# Substitutions in a minibinder against a DUF2237 domain-containing protein

Target sequence: MKFILLLPIFSLIMSINANDDDKNVFGNPLEVCCTEPLTGFYRNGYCSTGPSDHGRHVVCATVTQEFLDHSKAVGNDLSTRRPEYNFPGLKHGDCWCLCVLRWKAALQRGIAPPVNLAATHQRALDVVPLETLQQYDNSTGFCQNRDECPDR

Starting binder sequence: RIRVYEVKIALTSKQVKKLFKKLQKKYPKKVYAINQTPFNPGLVHINMKEGEKLTKEELEEVKKIVLEVKNE

Predicted structure:
């Protein structure tokens, strides 16, 4: 019989981070962003977030070559595959759950990629107003890409 | 919907592979993958198959298996 020296001080903390209550920017249930590539902080296809997601990977965007090139130039290389991060490397037209601050920075440079609002987590609104996100909406509207957004 | 159980523990790559083999053997219809996020060292994510979740009893067993792997 082995005695387990149980020091309860450093106990294993386990929590559920796939949240059935995740809401999009409209307050509706969060929709899938994409599975090819498999996106999200949790790599489950959703722009879900939690306390451990310090980057707030909540904006479901369709990346453009312009956005990717800029991101690489400013030290946020999204084009190169990183197996250690389970990150596939992105190409023009891929969708991905972006850090909200990185999306905002691109917006300030006039190169923000279009977004899927139904798949964008409501926590994005902590950083960017809904009206601004709606200008980049790629759903049924005129924001399939930046050239289609009238207020760019 | 894919559930993900977040465990605050630092495991080596070898320990993550061992954990996955143990969990896949014990819960082959439930556990899909194990990921370790490089953004937060000391986090391990246990990804479930679509629609699957662990019962309370299974969660306690998984915690024990994780600690066994950490201490080996």
């Amino acid at each position: 019989m082995k005695f387990i020296l149980l020091l309860p001080i450093f106990s294993l903390i386990m929590s559920i981070n796939a949240n059935d209550d995740d809401k999009n920017v409209f307050g509706n249930p969060l929709e899938v962003c994409c599975t090819e590539p498999l996106t999200g902080f949790y790599r489950n296809g959703y722009c879900s977030t939690g306390p451990s997601d310090h980057g707030r990977h909540v904006v479901c965007a369709t990346v453009t070559q312009e956005f990717l090139d800029h991101s690489k130039a400013v030290g946020n290389d999204l084009s190169t595959r990183r197996p250690e991060y389970n990150f596939p490397g992105l190409k023009h037209g891929d969708c991905w759950c972006l850090c909200v601050l990185r999306w905002k920075a691109a917006l300030q440079r006039g190169i923000a990629p279009p977004v899927n609002l139904a798949a964008t987590h409501q926590r994005a609104l902590d950083v960017v107003p809904l009206e601004t996100l709606q200008q980049y909406d790629n759903s049924t509207g005129f924001c399939q890409n930046r050239d289609e957004c009238p207020d760019r | 919907r894919i559930r993900v159980y977040e465990v605050k523990i630092a495991l080596t790559s070898k320990q993550v592979k061992k954990l996955f083999k143990k969990l896949q053997k014990k819960y082959p219809k439930k556990v899909y993958a194990i990921n370790q996020t490089p953004f937060n060292p000391g986090l391990v994510h246990i990804n479930m198959k679509e629609g699957e979740k662990l019962t309370k009893e299974e969660l306690e067993e998984v915690k024990k298996i994780v600690l066994e792997v950490k201490n080996e």

Every structure and effect described here is a computed prediction, not a measurement.

## 1. I2T+N35K

Binder Ile2 lies in a loop, touching target Asn44 and making a backbone hydrogen bond to it. On the binder's second strand, Asn35 hydrogen-bonds to target Asn86.

Predicted affinity worsens, and the starting design remains the current lead. The variant finds no reliable pose, so the contacts cannot tell us which substitution is responsible.

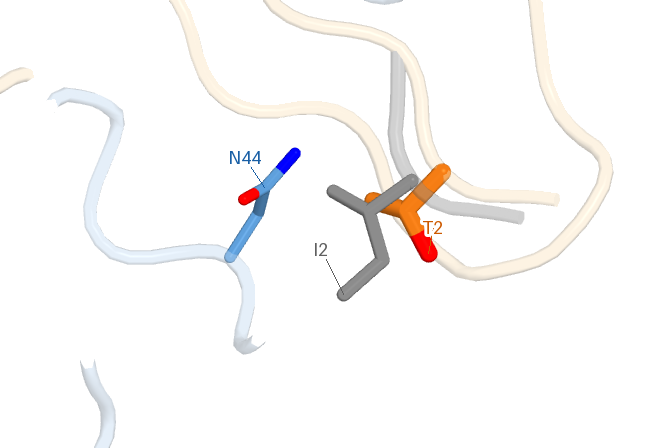
I2T overlaid on the earlier pose beside target Asn44, with the old side chain gray, the new one orange and target residues blue. Only one of the repeated predictions is pictured each time, with dashes for its possible hydrogen bonds; only those that persist from model to model count as bonds in the text.

## 2. V4D+N40D

Val4, on the binder's first strand, pairs backbone to backbone with target Asn17 and rests against target Tyr42. Binder loop residue Asn40 hydrogen-bonds to target His54 and the Ser52 backbone.

The modelled interface is less stable, and both substitutions are dropped. No convincing placement emerges. Setting a carboxylate against an aromatic ring could be costly, as could losing the amide's hydrogen-bond donor.

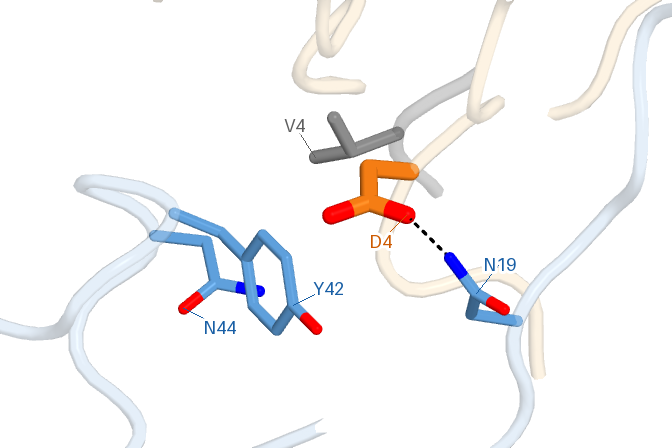
V4D with target Asn19, Tyr42 and Asn44.

## 3. V7R+K8F

Farther along that strand, binder Val7 contacts target Leu12 and Met14, while binder Lys8 lies against target Ile13 and pairs with its backbone.

The pair is predicted to hurt binding and is not kept. The pose becomes uncertain. Arginine seems a poor match for two greasy neighbours, though the phenylalanine may also contribute.

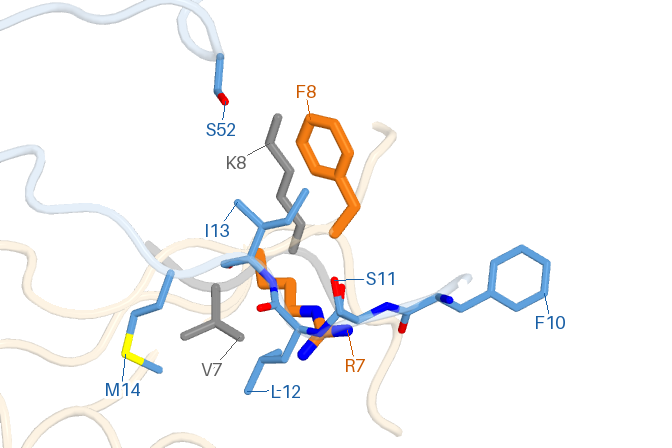
V7R+K8F overlaid on the earlier pose, with target Leu12, Ile13 and Met14.

## 4. A33K+N47L

Ala33, on the binder's second strand, has no consistent partner. Asn47, on its third, hydrogen-bonds to the backbone of target Tyr42.

Predicted binding is better than that of the current lead, which this variant replaces. Binder Lys33 only grazes target Leu38, while binder Leu47 settles against target Asn44. Binder Arg1 gains a salt bridge to target Asp21, though the hydrogen bonds to target Asn86 and His54 disappear. Added packing and charge pairing may outweigh those losses, but neither substitution can be credited alone.

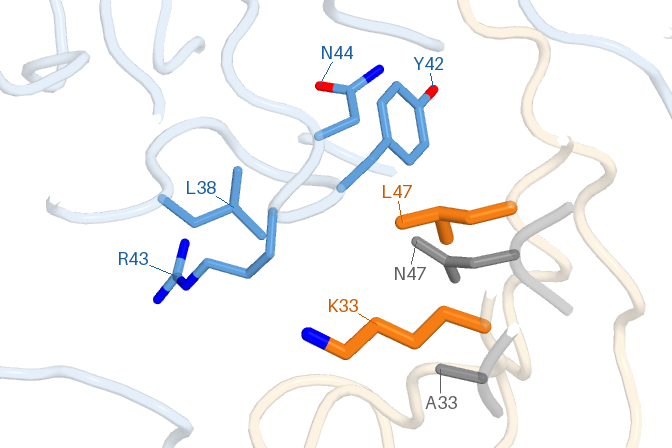
A33K+N47L with target Leu38, Tyr42, Arg43 and Asn44.

## 5. T37N

Thr37 sits in the loop after the binder's second strand and makes no lasting contact with the target.

The prediction comes out better, and T37N joins the current lead. The asparagine just brushes target Phe41. Binder Pro38 picks up target Asn86, while binder Val4 loses target Asn44. So light a touch hardly explains the gain; asparagine may simply suit the loop's shape.

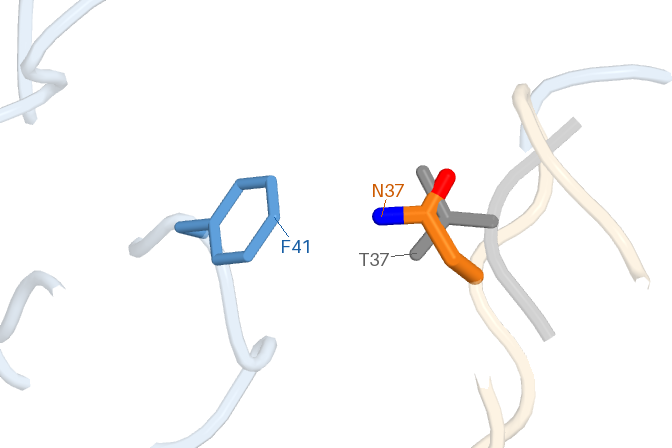
T37N beside target Phe41.

## 6. N35D

In the current lead, binder Asn35 hydrogen-bonds to the backbone of target Tyr42.

Predicted affinity falls sharply, so the asparagine stays. The variant has no dependable pose. Aspartate is nearly the same shape but is charged and cannot donate a side-chain hydrogen bond, which suggests that the neutral amide matters here.

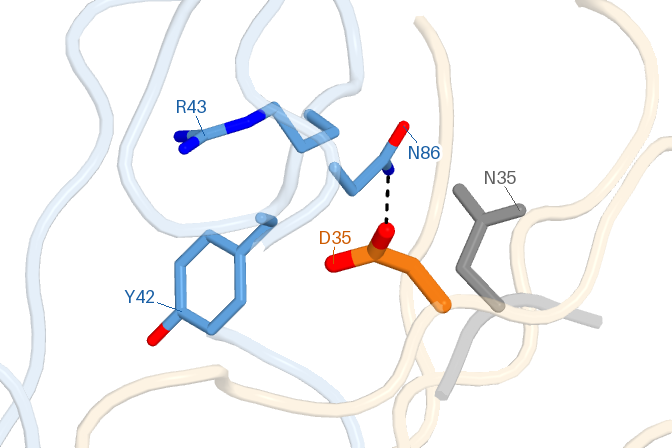
N35D with target Tyr42, Arg43 and Asn86.

## 7. P38M

Binder Pro38 rests against Tyr85 and Asn86 in a target loop.

The modelled interface is more stable, and this variant becomes the current lead. Methionine reaches target Arg82, Tyr85 and Phe87, and its flexible, nonpolar chain probably fits the aromatic rings well.

The pose also shifts. Binder Val4, whose backbone partner has by now slipped to target Asn19, returns to Asn17. Binder Glu6 pairs with target Ser15, and binder Val7 meets target Leu12. Some of the benefit may come from this strand alignment.

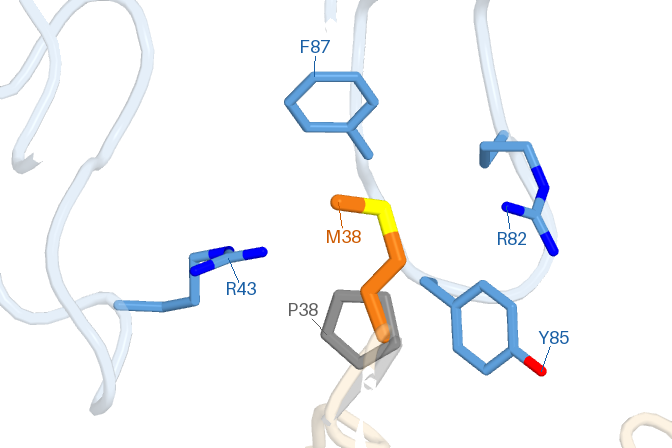
P38M with the old binder overlaid on the new pose, showing target Arg82, Tyr85 and Phe87.

## 8. V7L+M38P

Binder Val7 contacts target Leu12 and Met14, and binder Met38 contacts target Arg82, Tyr85 and Phe87.

These substitutions look harmful to predicted binding, and neither is retained. Binder Leu7 lies against target Ile16, and the proline returns to target Tyr85 and Asn86. The pose shifts, with binder Val4 back at target Asn19. Since the earlier proline design shares that alignment, the reversion could account for the loss without the leucine being at fault.

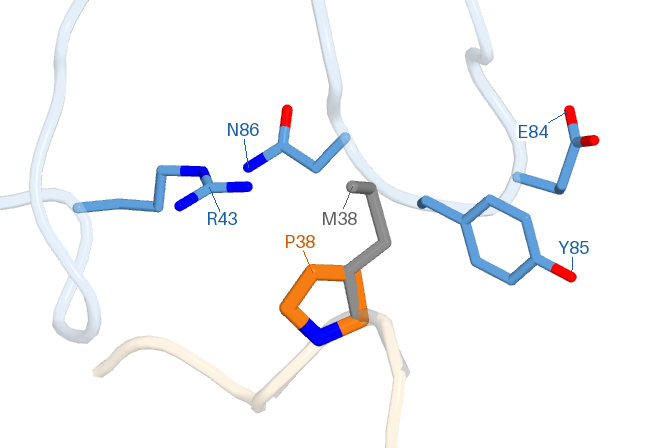
M38P with the old binder overlaid on the new pose, showing target Glu84, Tyr85 and Asn86.

## 9. E6N+N35R

Binder Glu6 pairs with the backbone of target Ser15 and hydrogen-bonds to target Ser52. Binder Asn35 now touches target Arg43 and hydrogen-bonds to target Asn86.

Binding is expected to be far worse than that of the current lead, which stands. No trustworthy pose is found. The shorter residue at binder position 6 may not reach target Ser52, and the new arginine could crowd or repel target Arg43.

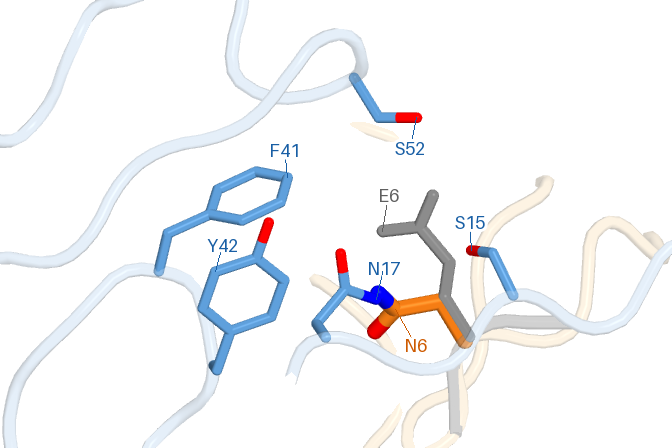
E6N overlaid on the earlier pose, with target Ser15, Asn17 and Ser52.

## 10. N35S+K63R

Binder Asn35 contacts target Arg43 and Asn86. Lys63, on the binder's second helix, lies across target Leu12 and Met14.

The predicted result is much worse, and both are discarded. The serine touches target Asn86 without the hydrogen bond, and binder Arg63 contacts target Ile9 and Leu12, leaving Met14. Binder Val4 pairs with target Ile16 instead of Asn17. That slip may explain the loss, though either substitution could cause it.

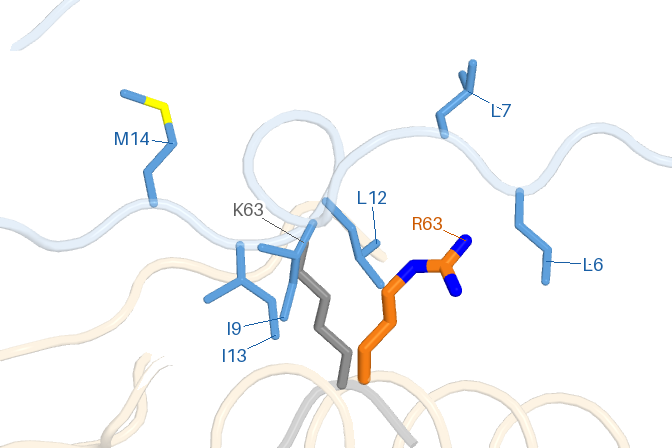
K63R with target Ile9, Leu12 and Met14.

## 11. M38R

Binder Met38 nestles against target Arg82, Tyr85 and Phe87.

Computed affinity drops steeply, so methionine is kept. Arginine contacts target Glu84 and Tyr85 but misses Phe87. The pose moves and the strand pairing slides by two residues, putting binder Val4 opposite target Asn19 and binder Glu6 opposite target Asn17. Length alone is apparently not enough: like proline, arginine lacks methionine's fit against both rings.

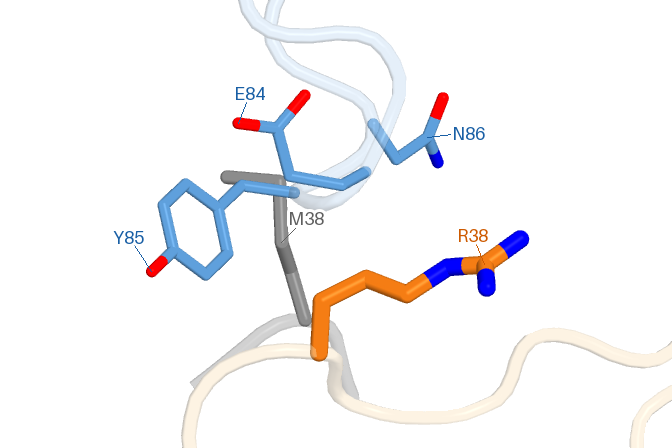
M38R with the old binder overlaid on the new pose, showing target Glu84, Tyr85 and Asn86.

## 12. I2M+R3K

In the binder's N-terminal loop, Ile2 now only skims target Asn44, and Arg3 leans on target Ile16.

The interface is predicted to be more stable, making this variant the current lead. Binder Met2 contacts target Leu38 and Asn44, with a backbone hydrogen bond to the latter, while binder Lys3 keeps target Ile16. Elsewhere, binder Phe39 gains target Phe41 and binder Leu67 gains target Phe10. Methionine's reach is an appealing explanation, but its effect is not separated from the lysine's.

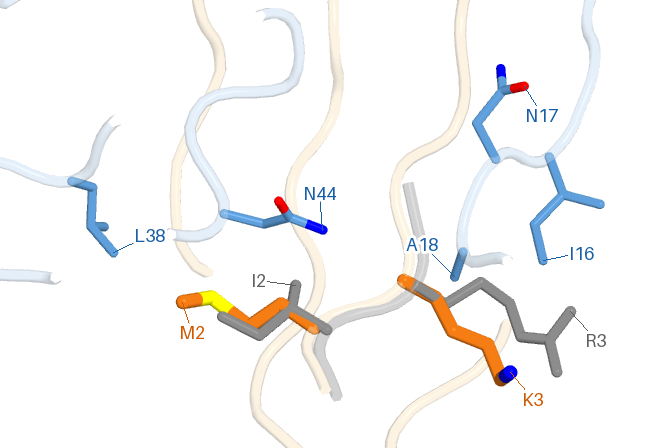
I2M+R3K with target Ile16, Leu38 and Asn44.

## 13. Y5N+F39L

Tyr5, on the binder's first strand, covers target Met14 and Ile16. Binder loop residue Phe39 sits against target Phe41 and His57.

Removing both rings is predicted to weaken binding, so they stay. Binder Asn5 hydrogen-bonds to target Ser15, and binder Leu39 scarcely reaches target His57. Backbone pairing with target Asn17 and Ile13 is lost. A new hydrogen bond and a few contacts elsewhere probably cannot repay the lost nonpolar packing.

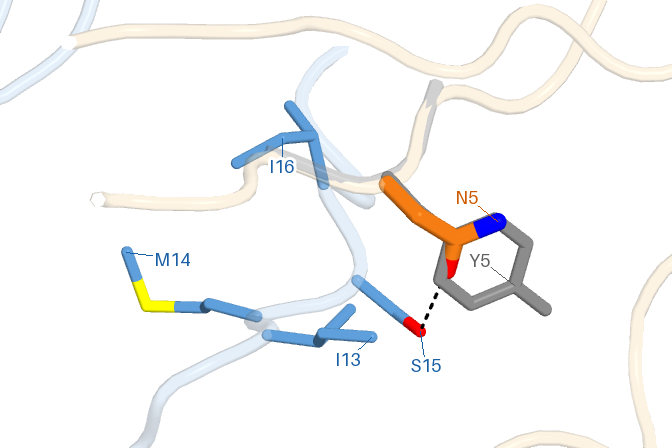
Y5N with target Met14, Ser15 and Ile16.

## 14. L43Q

Leu43, on the binder's third strand, presses against target Phe41.

Modelled binding is far below that of the current lead, and leucine is retained. Glutamine trades that contact for a hydrogen bond to target Ser52. Binder Met2 also loses target Leu38 and Asn44, and binder Lys3 loses target Ile16. The ring of target Phe41 seems to need a nonpolar partner, whose loss may unsettle distant contacts.

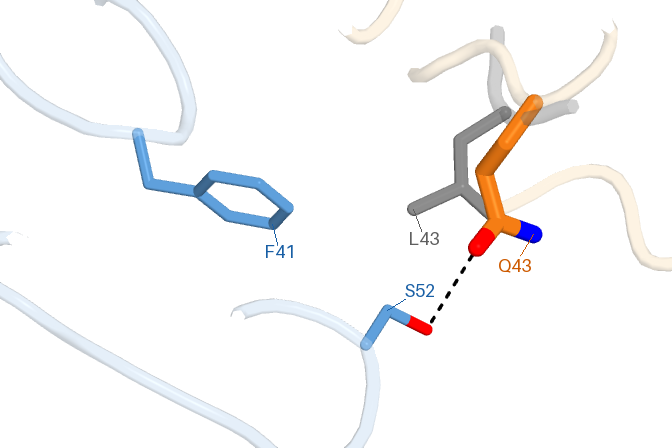
L43Q with target Phe41 and Ser52.

## 15. V4I

Binder Val4 pairs with the backbone of target Asn17 and contacts target Tyr42 and Asn44.

The prediction is worse, so valine stays. Isoleucine keeps both packing partners but pairs with target Ile16, and binder Met2 and Lys3 lose their contacts with target Leu38, Asn44 and Ile16. One extra carbon may be enough to push the strand out of alignment.

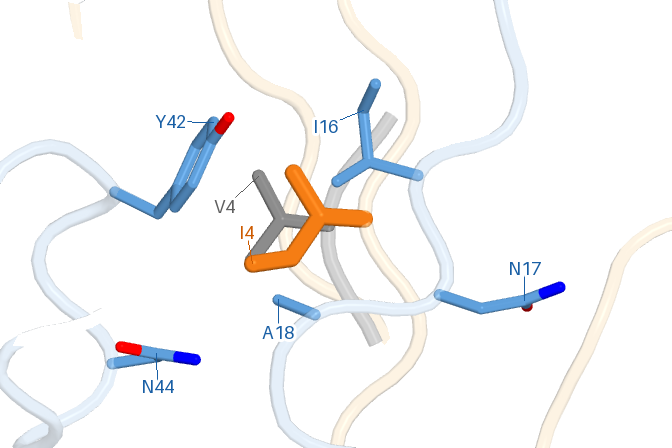
V4I with target Ile16, Asn17, Tyr42 and Asn44.

## 16. I9L

Just beyond the binder's first strand, Ile9 touches target Leu12.

Predicted affinity is essentially maintained, and the current lead is unchanged. Leucine keeps the contact, although binder Val7 loses target Leu12 and binder Leu67 loses target Phe10. This position seems to accept either branched hydrophobic residue.

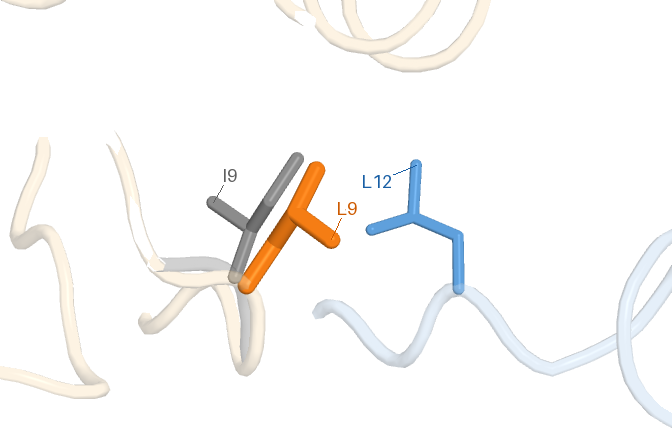
I9L beside target Leu12.

## What the predictions favor

The best design is variant 12, carrying I2M+R3K+A33K+T37N+P38M+N47L. Its interface is confidently modelled, and its predicted binding is far better than the starting design's.

Final binder sequence: RMKVYEVKIALTSKQVKKLFKKLQKKYPKKVYKINQNMFNPGLVHILMKEGEKLTKEELEEVKKIVLEVKNE

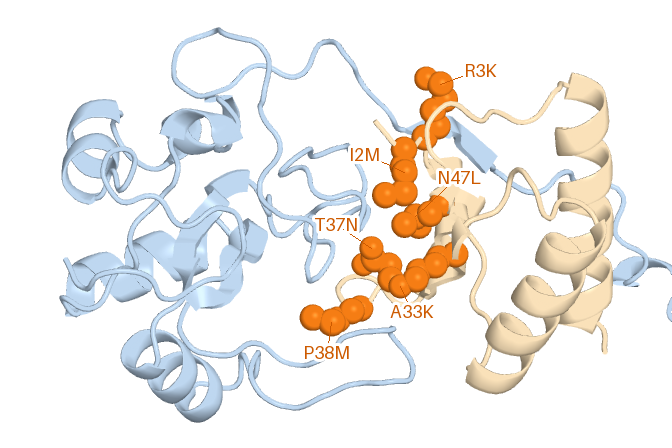
The final complex, with the target pale blue, the binder pale orange and side chains that differ from the start as orange spheres.

The predictions favor a binder strand laid along the target's, with binder Val4, Glu6 and Lys8 pairing to target Asn17, Ser15 and Ile13. Valine suits position 4 better than isoleucine. The target's Phe10, Leu12, Met14 and Ile16 call for nonpolar cover, supplied by binder Tyr5, Val7 and Ile9 and by the second helix's Leu59, Val62, Lys63, Val66 and Leu67.

Target Phe41 is enclosed by binder Phe39, Leu43 and His45, with Asn37 hydrogen-bonding to its backbone. Target Tyr85 and Phe87 favor methionine at binder position 38 over proline or arginine. Binder Met2 reaches target Leu38, and binder Arg1 forms a salt bridge with target Asp22. Binder position 35 appears to want asparagine: every variant replacing it fares worse, though only aspartate is tried alone.

The predictions argue against charge at binder positions 35 and 38, trading hydrophobic packing for a lone hydrogen bond, and substitutions that slide the strand pairing out of register.